# Minibinder edits against a DUF4439 domain-containing protein

The target is a DUF4439 domain-containing protein from Nocardioides.

Target sequence: MSTSDEPLQTALAAEHAAVYLYAILGGRTSRTTAPALYADLRRAYESHRASRDQLQSLIADAGQQPVGPEPAYATPHGIDATEGIRRAALALERSCVETYAWLVSATDDAQRSWAINALRSGAVRELGFRGTPETFPGIHELADHS

Starting binder sequence: DLLRFIEGLESEVDSFDDDSESARRFRRQMRRFLRRLRRRVESGEITDPDDLVRELLRILRRLYRQYRDDDDVSAFVLFLMLFVAELLA

Predicted complex (target, then binder):
Amino acid sequence: MSTSDEPLQTALAAEHAAVYLYAILGGRTSRTTAPALYADLRRAYESHRASRDQLQSLIADAGQQPVGPEPAYATPHGIDATEGIRRAALALERSCVETYAWLVSATDDAQRSWAINALRSGAVRELGFRGTPETFPGIHELADHS
Amino acid sequence: DLLRFIEGLESEVDSFDDDSESARRFRRQMRRFLRRLRRRVESGEITDPDDLVRELLRILRRLYRQYRDDDDVSAFVLFLMLFVAELLA
Repeated sequence: MSTSDEPLQTALAAEHAAVYLYAILGGRTSRTTAPALYADLRRAYESHRASRDQLQSLIADAGQQPVGPEPAYATPHGIDATEGIRRAALALERSCVETYAWLVSATDDAQRSWAINALRSGAVRELGFRGTPETFPGIHELADHS
Repeated sequence: DLLRFIEGLESEVDSFDDDSESARRFRRQMRRFLRRLRRRVESGEITDPDDLVRELLRILRRLYRQYRDDDDVSAFVLFLMLFVAELLA
């Protein structure tokens, strides 16, 4: 059914943008002067690539053609500095959380289970990019699933 | 039981320990919404957990956008979205 697959296409479009933007943010970040941020950006980049690939497979398995990326996306402002790069990553993850919260409501069964896991992963990345993990008591409980 | 789930959400909102103006506004908004949902469950208008969760996520997404620039409130809204999504898992 085309309506049941439109939500996955919306999420895939968002992941295409995320993959593109994380490549830019990673390329702007020095491993020497900001090694922790660089590592976080690489992990986020790989996570979004995995989500993109999984969405492509889910859409193809449903008999539909996965949407491709746009030729280019707008570059965030202020990414000449470490703080601006972190802020751009945070804004991106907030947008992903909105998308995946919506996707949970727009899907069912296995697609919904996938969306819940994507929402949880996005929440962990958002909390990591806030830059102050201990400013909010309980932040470890939100992110910890060990 | 849908009513127990709503009571759980009310309890979480009441336990949110933030006295900022944004947090007070958020609690007021969320309490009003939860009261409306409770009445709809009590009247039998909402009986399907799926319908309840869809409504909750719709409002929580709106509130998440509204409080985007408030770290404490937006983190709490994020927690509530995960809490609600787990009902469907």

All structures and outcomes here are computed, so each ranking reflects a predicted interface and not a laboratory measurement.

## Variant 1: R61E+E86D

Arg61, on the binder's third helix, lies against target Ala101 and Trp102, while Glu86, on the fourth, forms a salt bridge with target Arg120. R61E+E86D reverses the first charge and shortens the second side chain. The calculation strongly disfavors the pair, and the starting design remains the incumbent, the best design so far.

Asp86 keeps the salt bridge. Glu61 still touches Ala101, but it loses Trp102 and brings its negative charge close to target Glu98. That repulsion is the likelier cause, although the two edits are not tested separately.

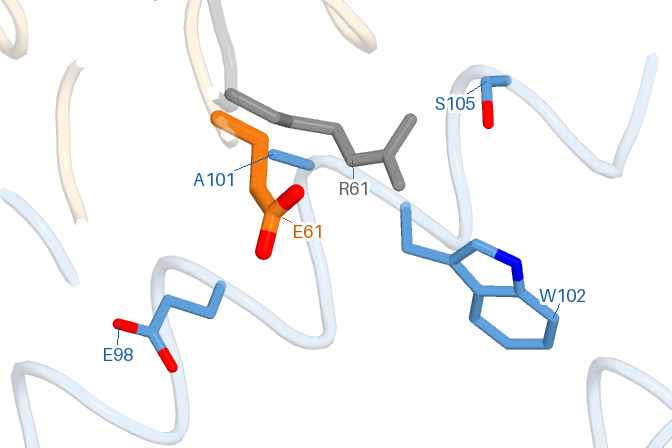
R61E beside target Glu98, Ala101, Trp102 and Ser105, with the old side chain in gray, the new one in orange and target residues in blue. Throughout, dashed lines are the polar contacts of just the one model drawn; only those that persist from model to model count as bonds in the text.

## Variant 2: R54D

Binder Arg54, on the third helix, rests against target Ser105 and donates a hydrogen bond to its backbone, while sitting near the like charge of target Arg112. With aspartate in its place, the design ranks lower and the edit is dropped.

Asp54 stays against Ser105 and turns the repulsion into a salt bridge with Arg112, but the backbone hydrogen bond is gone. The new bridge may be worth little because binder Asp50 already pairs with that arginine.

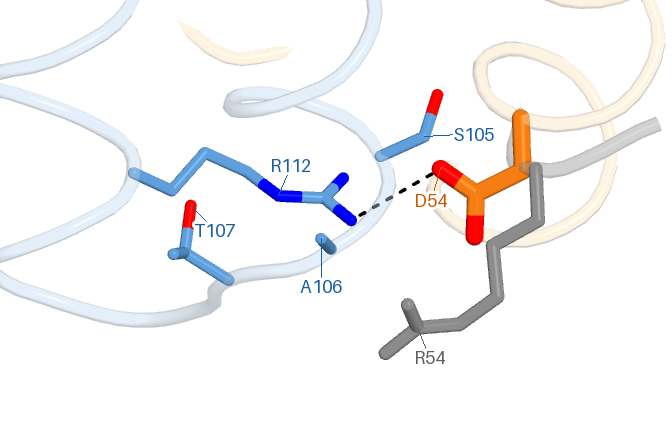
R54D with target Ser105, Ala106, Thr107 and Arg112.

## Variant 3: R54W

R54W replaces the same arginine, with its hydrogen bond to the target's Ser105 backbone, by a large, uncharged ring. The variant ranks worse than the incumbent and is set aside.

Trp54 touches Ser105 without forming that bond. Both replacements at this position remove the like-charge pairing with target Arg112 and neither benefits, which suggests that arginine's reach and polar tip outweigh the repulsion in this design.

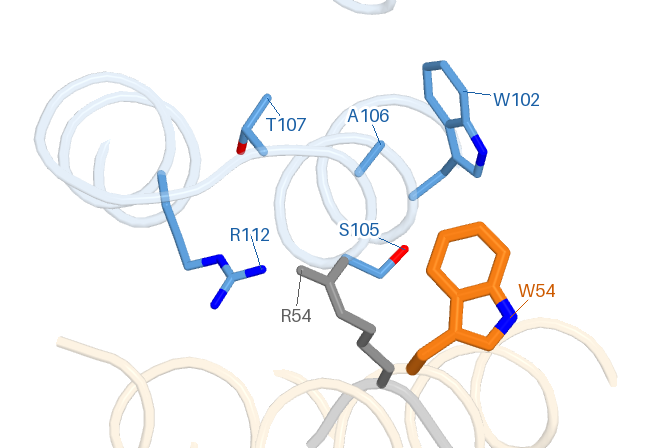
R54W among target Trp102, Ser105, Ala106, Thr107 and Arg112.

## Variant 4: M81K

Met81, on the binder's fourth helix, only grazes target Val97 and Ala101. M81K keeps a long, flexible side chain but gives it a positive charge. This variant ranks far lower, and the starting design stands.

The prediction fails to settle on a reliable arrangement of the complex, so no new contacts can be described. Plausibly, lysine would have to give up its surrounding water in a nonpolar spot with no compensating partner. A residue with little direct contact can still be tightly restricted in its chemistry.

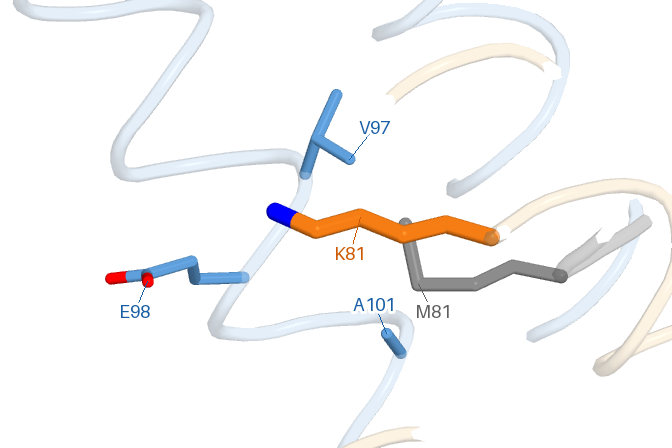
M81K with target Val97, Glu98 and Ala101.

## Variant 5: Y64F+M81I

Binder Tyr64, on the third helix, lies across target Arg94, Val97 and Glu98 and hydrogen bonds to Glu126, while Met81 makes its glancing contact with Val97 and Ala101. Y64F+M81I removes the tyrosine hydroxyl and puts a branched hydrocarbon at position 81. The calculation favors this variant, which becomes the incumbent.

Phe64 keeps the ring's contacts and gives up the hydrogen bond. Ile81 meets target Leu119. Nearby, binder Phe76, Leu78 and Leu82 gain contact with target Phe136, Ile139 and Ala123, respectively. Closer nonpolar packing along the fourth helix may explain the gain, but neither edit can be credited alone.

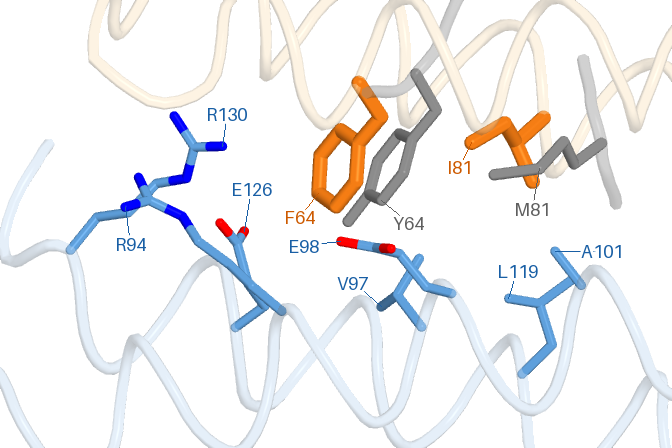
Y64F+M81I with target Arg94, Val97, Glu98, Ala101, Leu119, Glu126 and Arg130.

## Variant 6: R61I

Binder Arg61 leans on target Ala101 and Trp102, and R61I exchanges it for a compact nonpolar residue. The design ranks higher, so Ile61 is carried forward with Phe64 and Ile81.

Isoleucine retains both neighbors and also touches target Glu98, although binder Leu78 loses its contact with target Ile139. An alanine methyl group and a tryptophan ring offer a largely hydrophobic surface, which probably suits isoleucine better than a charged side chain. The same reading fits Glu61 in variant 1.

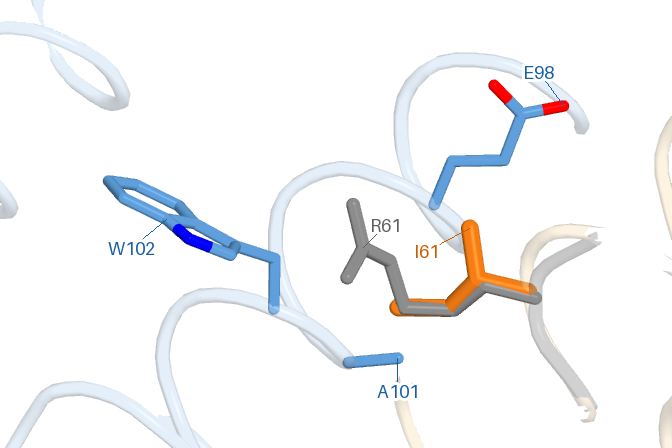
R61I against target Glu98, Ala101 and Trp102.

## Variant 7: L88F

Near the end of the binder's fourth helix, Leu88 rests against target Arg112. L88F enlarges it to an aromatic ring. The ranking is essentially unchanged, and the incumbent keeps its leucine.

Phe88 holds on to Arg112 and reaches target Val104 as well. There appears to be room for a ring here, but the added contact brings no clear advantage.

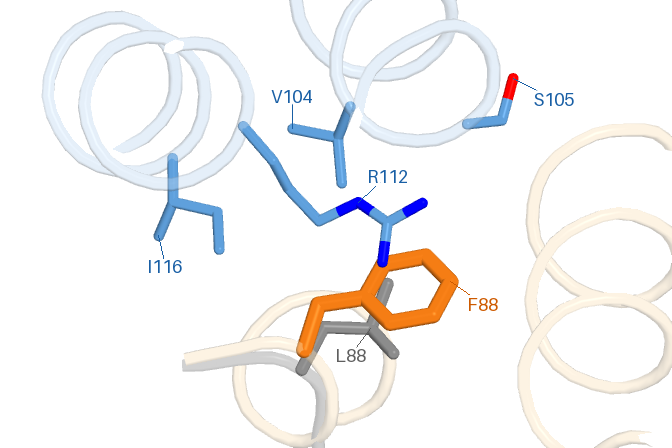
L88F with target Val104, Ser105, Arg112 and Ile116.

## Variant 8: L78F

Leu78, midway along the binder's fourth helix, fits among target Val97, Ala123 and Leu127. L78F makes the same leucine-to-phenylalanine exchange at this site. The result ranks far worse and is not kept.

Phe78 still touches Val97 and Ala123, but meets target Glu126 in place of Leu127. Binder Ser74 loses its hydrogen bond to target Arg130, and on the third helix Arg54 and Ile61 lose their packing against target Ser105 and Glu98. The rigid ring seems to fit this hollow poorly, disturbing both helices. A new salt bridge from Arg54 to target Asp108 does not make up the difference.

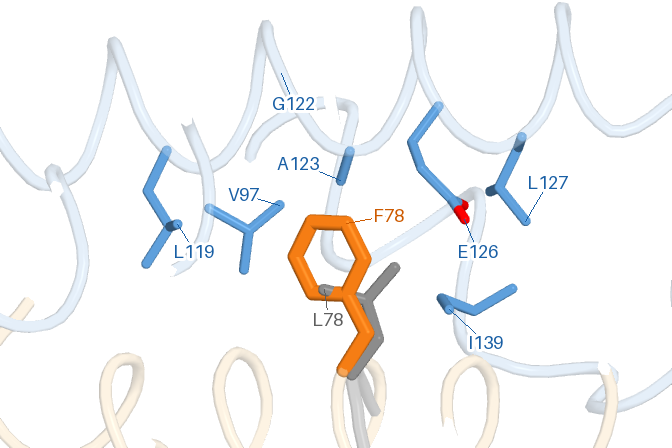
L78F among target Val97, Leu119, Gly122, Ala123, Glu126, Leu127 and Ile139.

## Variant 9: D72P

Asp72, near the start of the binder's fourth helix, has only a faint contact with target Phe136. Replacing it with proline leaves the ranking about where it was, and the incumbent is retained.

Pro72 has no consistent partner on the target, though binder Phe79 now lies against Phe136. Proline is often accommodated in the first turn of a helix, where its missing amide hydrogen matters little, and that may be why it is tolerated.

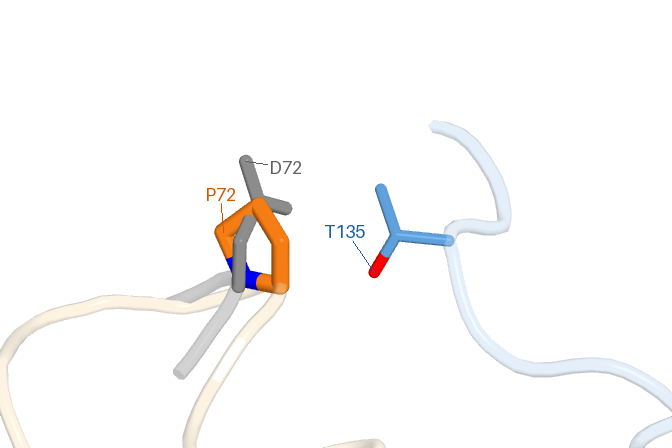
D72P near target Thr135.

## Variant 10: R68I+L78E

Binder Arg68, in the loop between the third and fourth helices, makes a backbone hydrogen bond to target Arg94, and Leu78 occupies the hollow formed by target Val97, Ala123 and Leu127. R68I+L78E removes a charge from the loop and places one in the hollow. The variant is heavily disfavored by the calculation, and both edits are discarded.

Ile68 touches Arg94 without the hydrogen bond. Glu78 keeps Val97, loses Ala123 and Leu127, and forms a salt bridge with target Arg130 while sitting close to the like charge of Glu126. Binder Asp71 and Ser74 both lose their hydrogen bonds to Arg130, and Phe64 comes away from Val97. The new salt bridge probably costs more in packing and polar contacts than it returns, though the loop edit may share the blame.

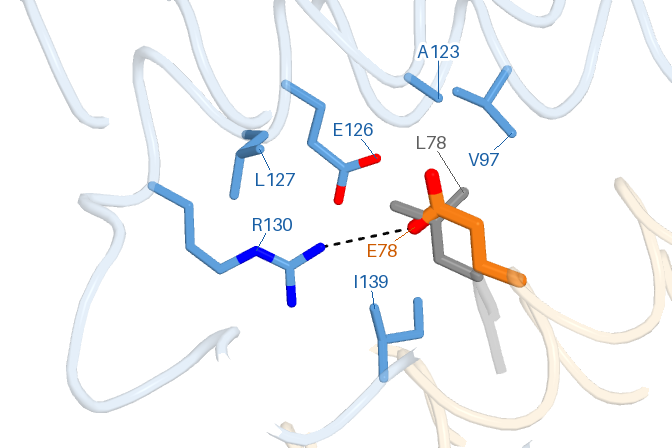
L78E with target Val97, Ala123, Glu126, Leu127, Arg130 and Ile139.

## Variant 11: S74W+L88D

Binder Ser74 hydrogen bonds to target Arg130, and Leu88, toward the other end of the same helix, lies against target Arg112. S74W+L88D makes the first bulky and the second acidic. Together they rank far below the incumbent, and neither is adopted.

Trp74 gives up the hydrogen bond and presses against target Arg94 and Glu126, while Asp88 forms a salt bridge with Arg112. The binder shifts on the target, and its Arg54, Ile61 and Phe64 lose packing against Ser105, Glu98 and Arg94, respectively. Tryptophan may be wedging the third helix out of place, but its effect cannot be separated from that of the aspartate.

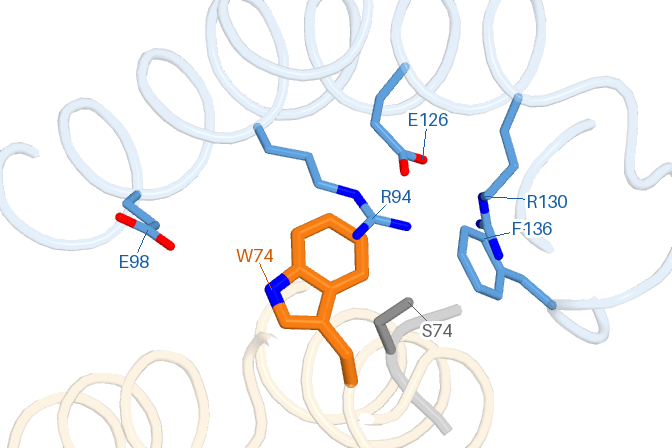
S74W with target Arg94, Glu98, Glu126, Arg130 and Phe136.

## Variant 12: L57M

In the incumbent, Leu57 on the binder's third helix touches target Val104 and Ser105. L57M substitutes a longer, unbranched side chain. This design ranks better and takes over as the incumbent.

Met57 keeps Ser105 and trades Val104 for target Ala101. Its flexibility may let it follow the helix surface more closely, though the contacts alone do not explain the gain. Binder Arg54 also loses its hydrogen bond to the Ser105 backbone, so that bond is dispensable here and may not be the whole explanation for variants 2 and 3.

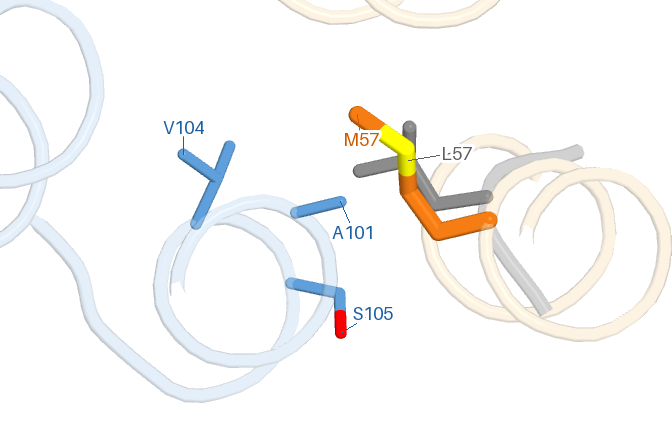
L57M beside target Ala101, Val104 and Ser105.

## Variant 13: L88F with Met57 present

Binder Leu88 still lies against target Arg112, and L88F is now made in the design carrying Met57. The calculation shows no real preference, so leucine stays.

This time Phe88 makes a backbone hydrogen bond to Arg112, and it is binder Met57 that gains contact with target Val104. Different contacts give the same outcome as in variant 7, suggesting that the choice between these two nonpolar residues matters little.

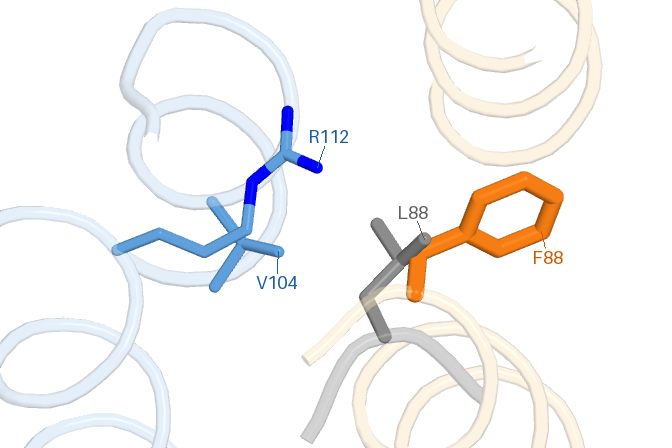
L88F with target Val104 and Arg112.

## Variant 14: D72T

D72T replaces binder Asp72, which just brushes target Phe136, with a small, neutral polar residue. The variant ranks level with the incumbent and is not carried forward.

Thr72 makes no lasting contact with the target. As with proline, removing the charge has little effect, consistent with a position at the margin of the interface.

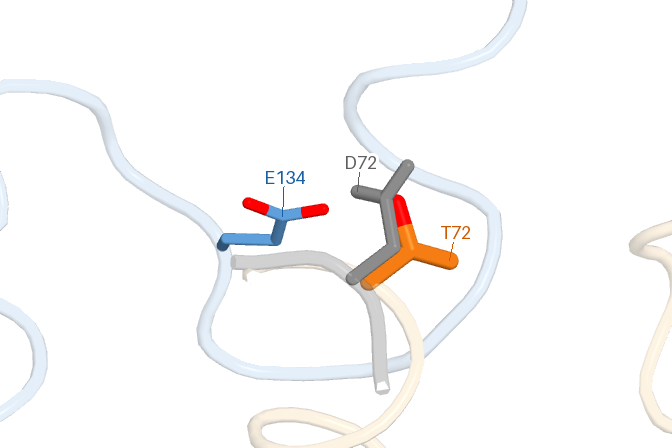
D72T near target Glu134.

## Variant 15: S11A

Ser11 sits on the binder's first helix and has no regular contact with the target. Changing it to alanine makes no appreciable difference to the ranking, and the incumbent holds.

Ala11 is likewise out of contact. Alanine generally stabilizes helices more than serine does, but any such benefit does not show in the predicted interface.

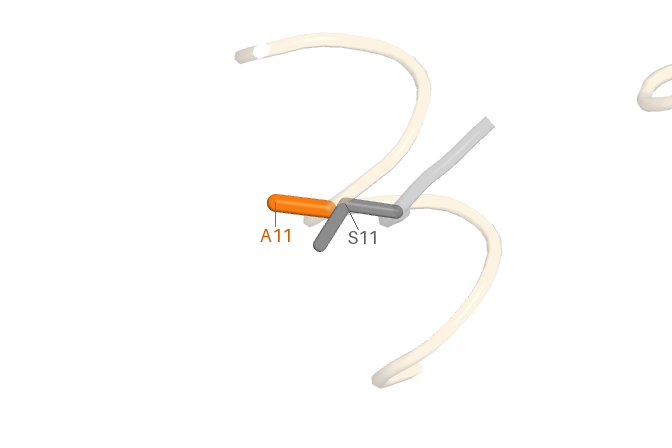
S11A, with no target residue close enough to be drawn.

## Variant 16: F79Y

Phe79, on the binder's fourth helix, skims target Phe136. F79Y adds a hydroxyl to its ring. The two designs rank about equally, and phenylalanine is retained.

Tyr79 lies against target Gly138, Ile139 and Leu142. The broader contact yields no gain, and the modelled contacts offer no clear reason why.

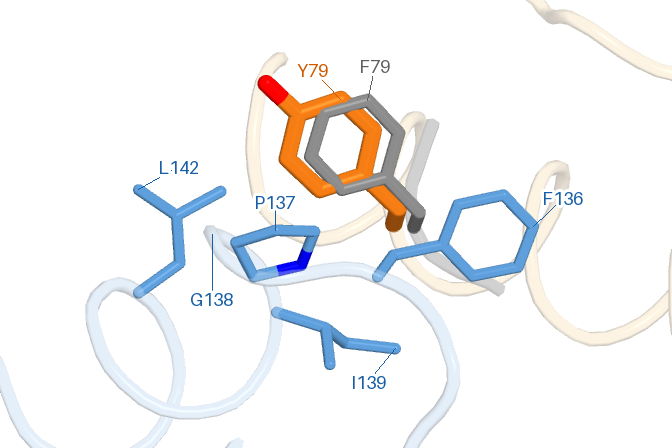
F79Y with target Phe136, Pro137, Gly138, Ile139 and Leu142.

## Variant 17: L82V

Binder Leu82, on the fourth helix, nestles among target Leu119, Arg120, Ala123 and Leu142. L82V shortens it by one carbon. The ranking hardly moves, leaving the incumbent in place.

Val82 loses Arg120 and Ala123 but keeps both target leucines, and binder Phe79 gains contact with target Gly138. A smaller aliphatic residue seems sufficient, perhaps because it still reaches the most hydrophobic part of the site.

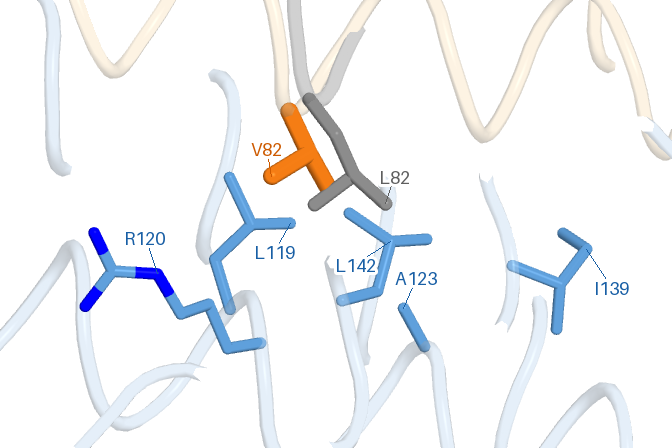
L82V among target Leu119, Arg120, Ala123, Ile139 and Leu142.

## Variant 18: L82Y

L82Y puts a large ring with a polar tip where binder Leu82 meets target Leu119, Arg120, Ala123 and Leu142. The calculation ranks this variant far lower, and it is dropped.

Tyr82 touches target Ile116, Arg120 and Leu142 and hydrogen bonds to Arg120, but it loses Leu119 and Ala123. Binder Phe64 also parts from target Glu98. Since valine gives up Ala123 without penalty, the likelier problem is that the ring is too large to sit against Leu119.

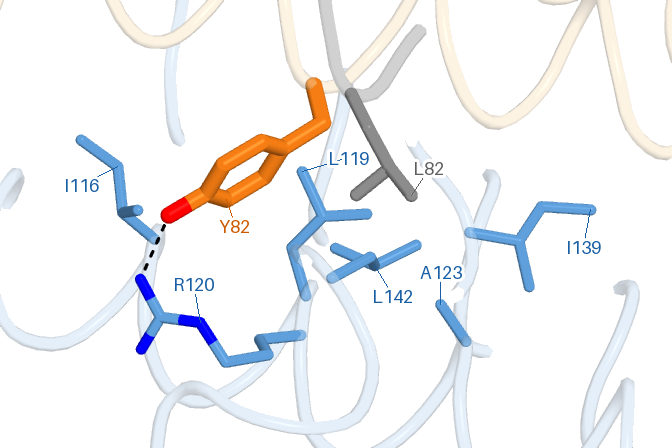
L82Y with target Ile116, Leu119, Arg120, Ala123, Ile139 and Leu142.

## The resulting design

The best design overall is variant 12, which carries L57M+R61I+Y64F+M81I. It ranks far higher than the starting binder, and its interface is predicted with confidence.

Final binder sequence: DLLRFIEGLESEVDSFDDDSESARRFRRQMRRFLRRLRRRVESGEITDPDDLVRELMRILIRLFRQYRDDDDVSAFVLFLILFVAELLA

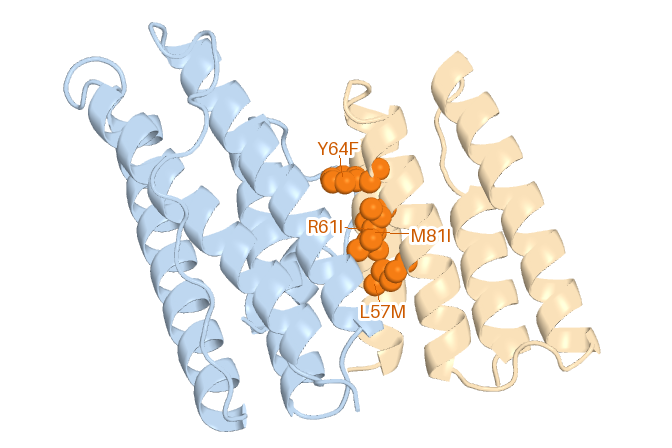
The whole final complex, with the target in pale blue, the binder in pale orange and side chains that differ from the start as orange spheres.

## What this target wants from a binder

The predictions favor a nonpolar face built from the binder's third and fourth helices. On the third, Met57, Ile61 and Phe64 cover the target helix from Arg94 to Ser105, with a flexible side chain at 57, an aliphatic one at 61 and an aromatic ring at 64 that can do without a hydroxyl. On the fourth, the predictions favor leucine at 78 against target Val97, Ala123 and Leu127, a nonpolar residue such as isoleucine at 81, and leucine or valine at 82 against target Leu119 and Leu142. Binder Phe76 adds contact with target Phe136.

Polar contacts surround this face in the model. Binder Asp50, Arg65 and Glu86 form salt bridges with target Arg112, Glu98 and Arg120, respectively. Binder Arg68 hydrogen bonds to target Arg94, and Asp71 and Ser74 to target Arg130. Arginine is preferred to aspartate or tryptophan at binder position 54, while positions 11, 72, 79 and 88 accept the single substitutions tried without gain.

The calculation disfavors aromatic rings at binder positions 78 and 82 and lysine at 81. Acids at 61 or 78 and tryptophan at 74 also look risky, though each appears only alongside another edit. Against this target, a new salt bridge or hydrogen bond is not expected to strengthen binding if it disturbs the nonpolar fit.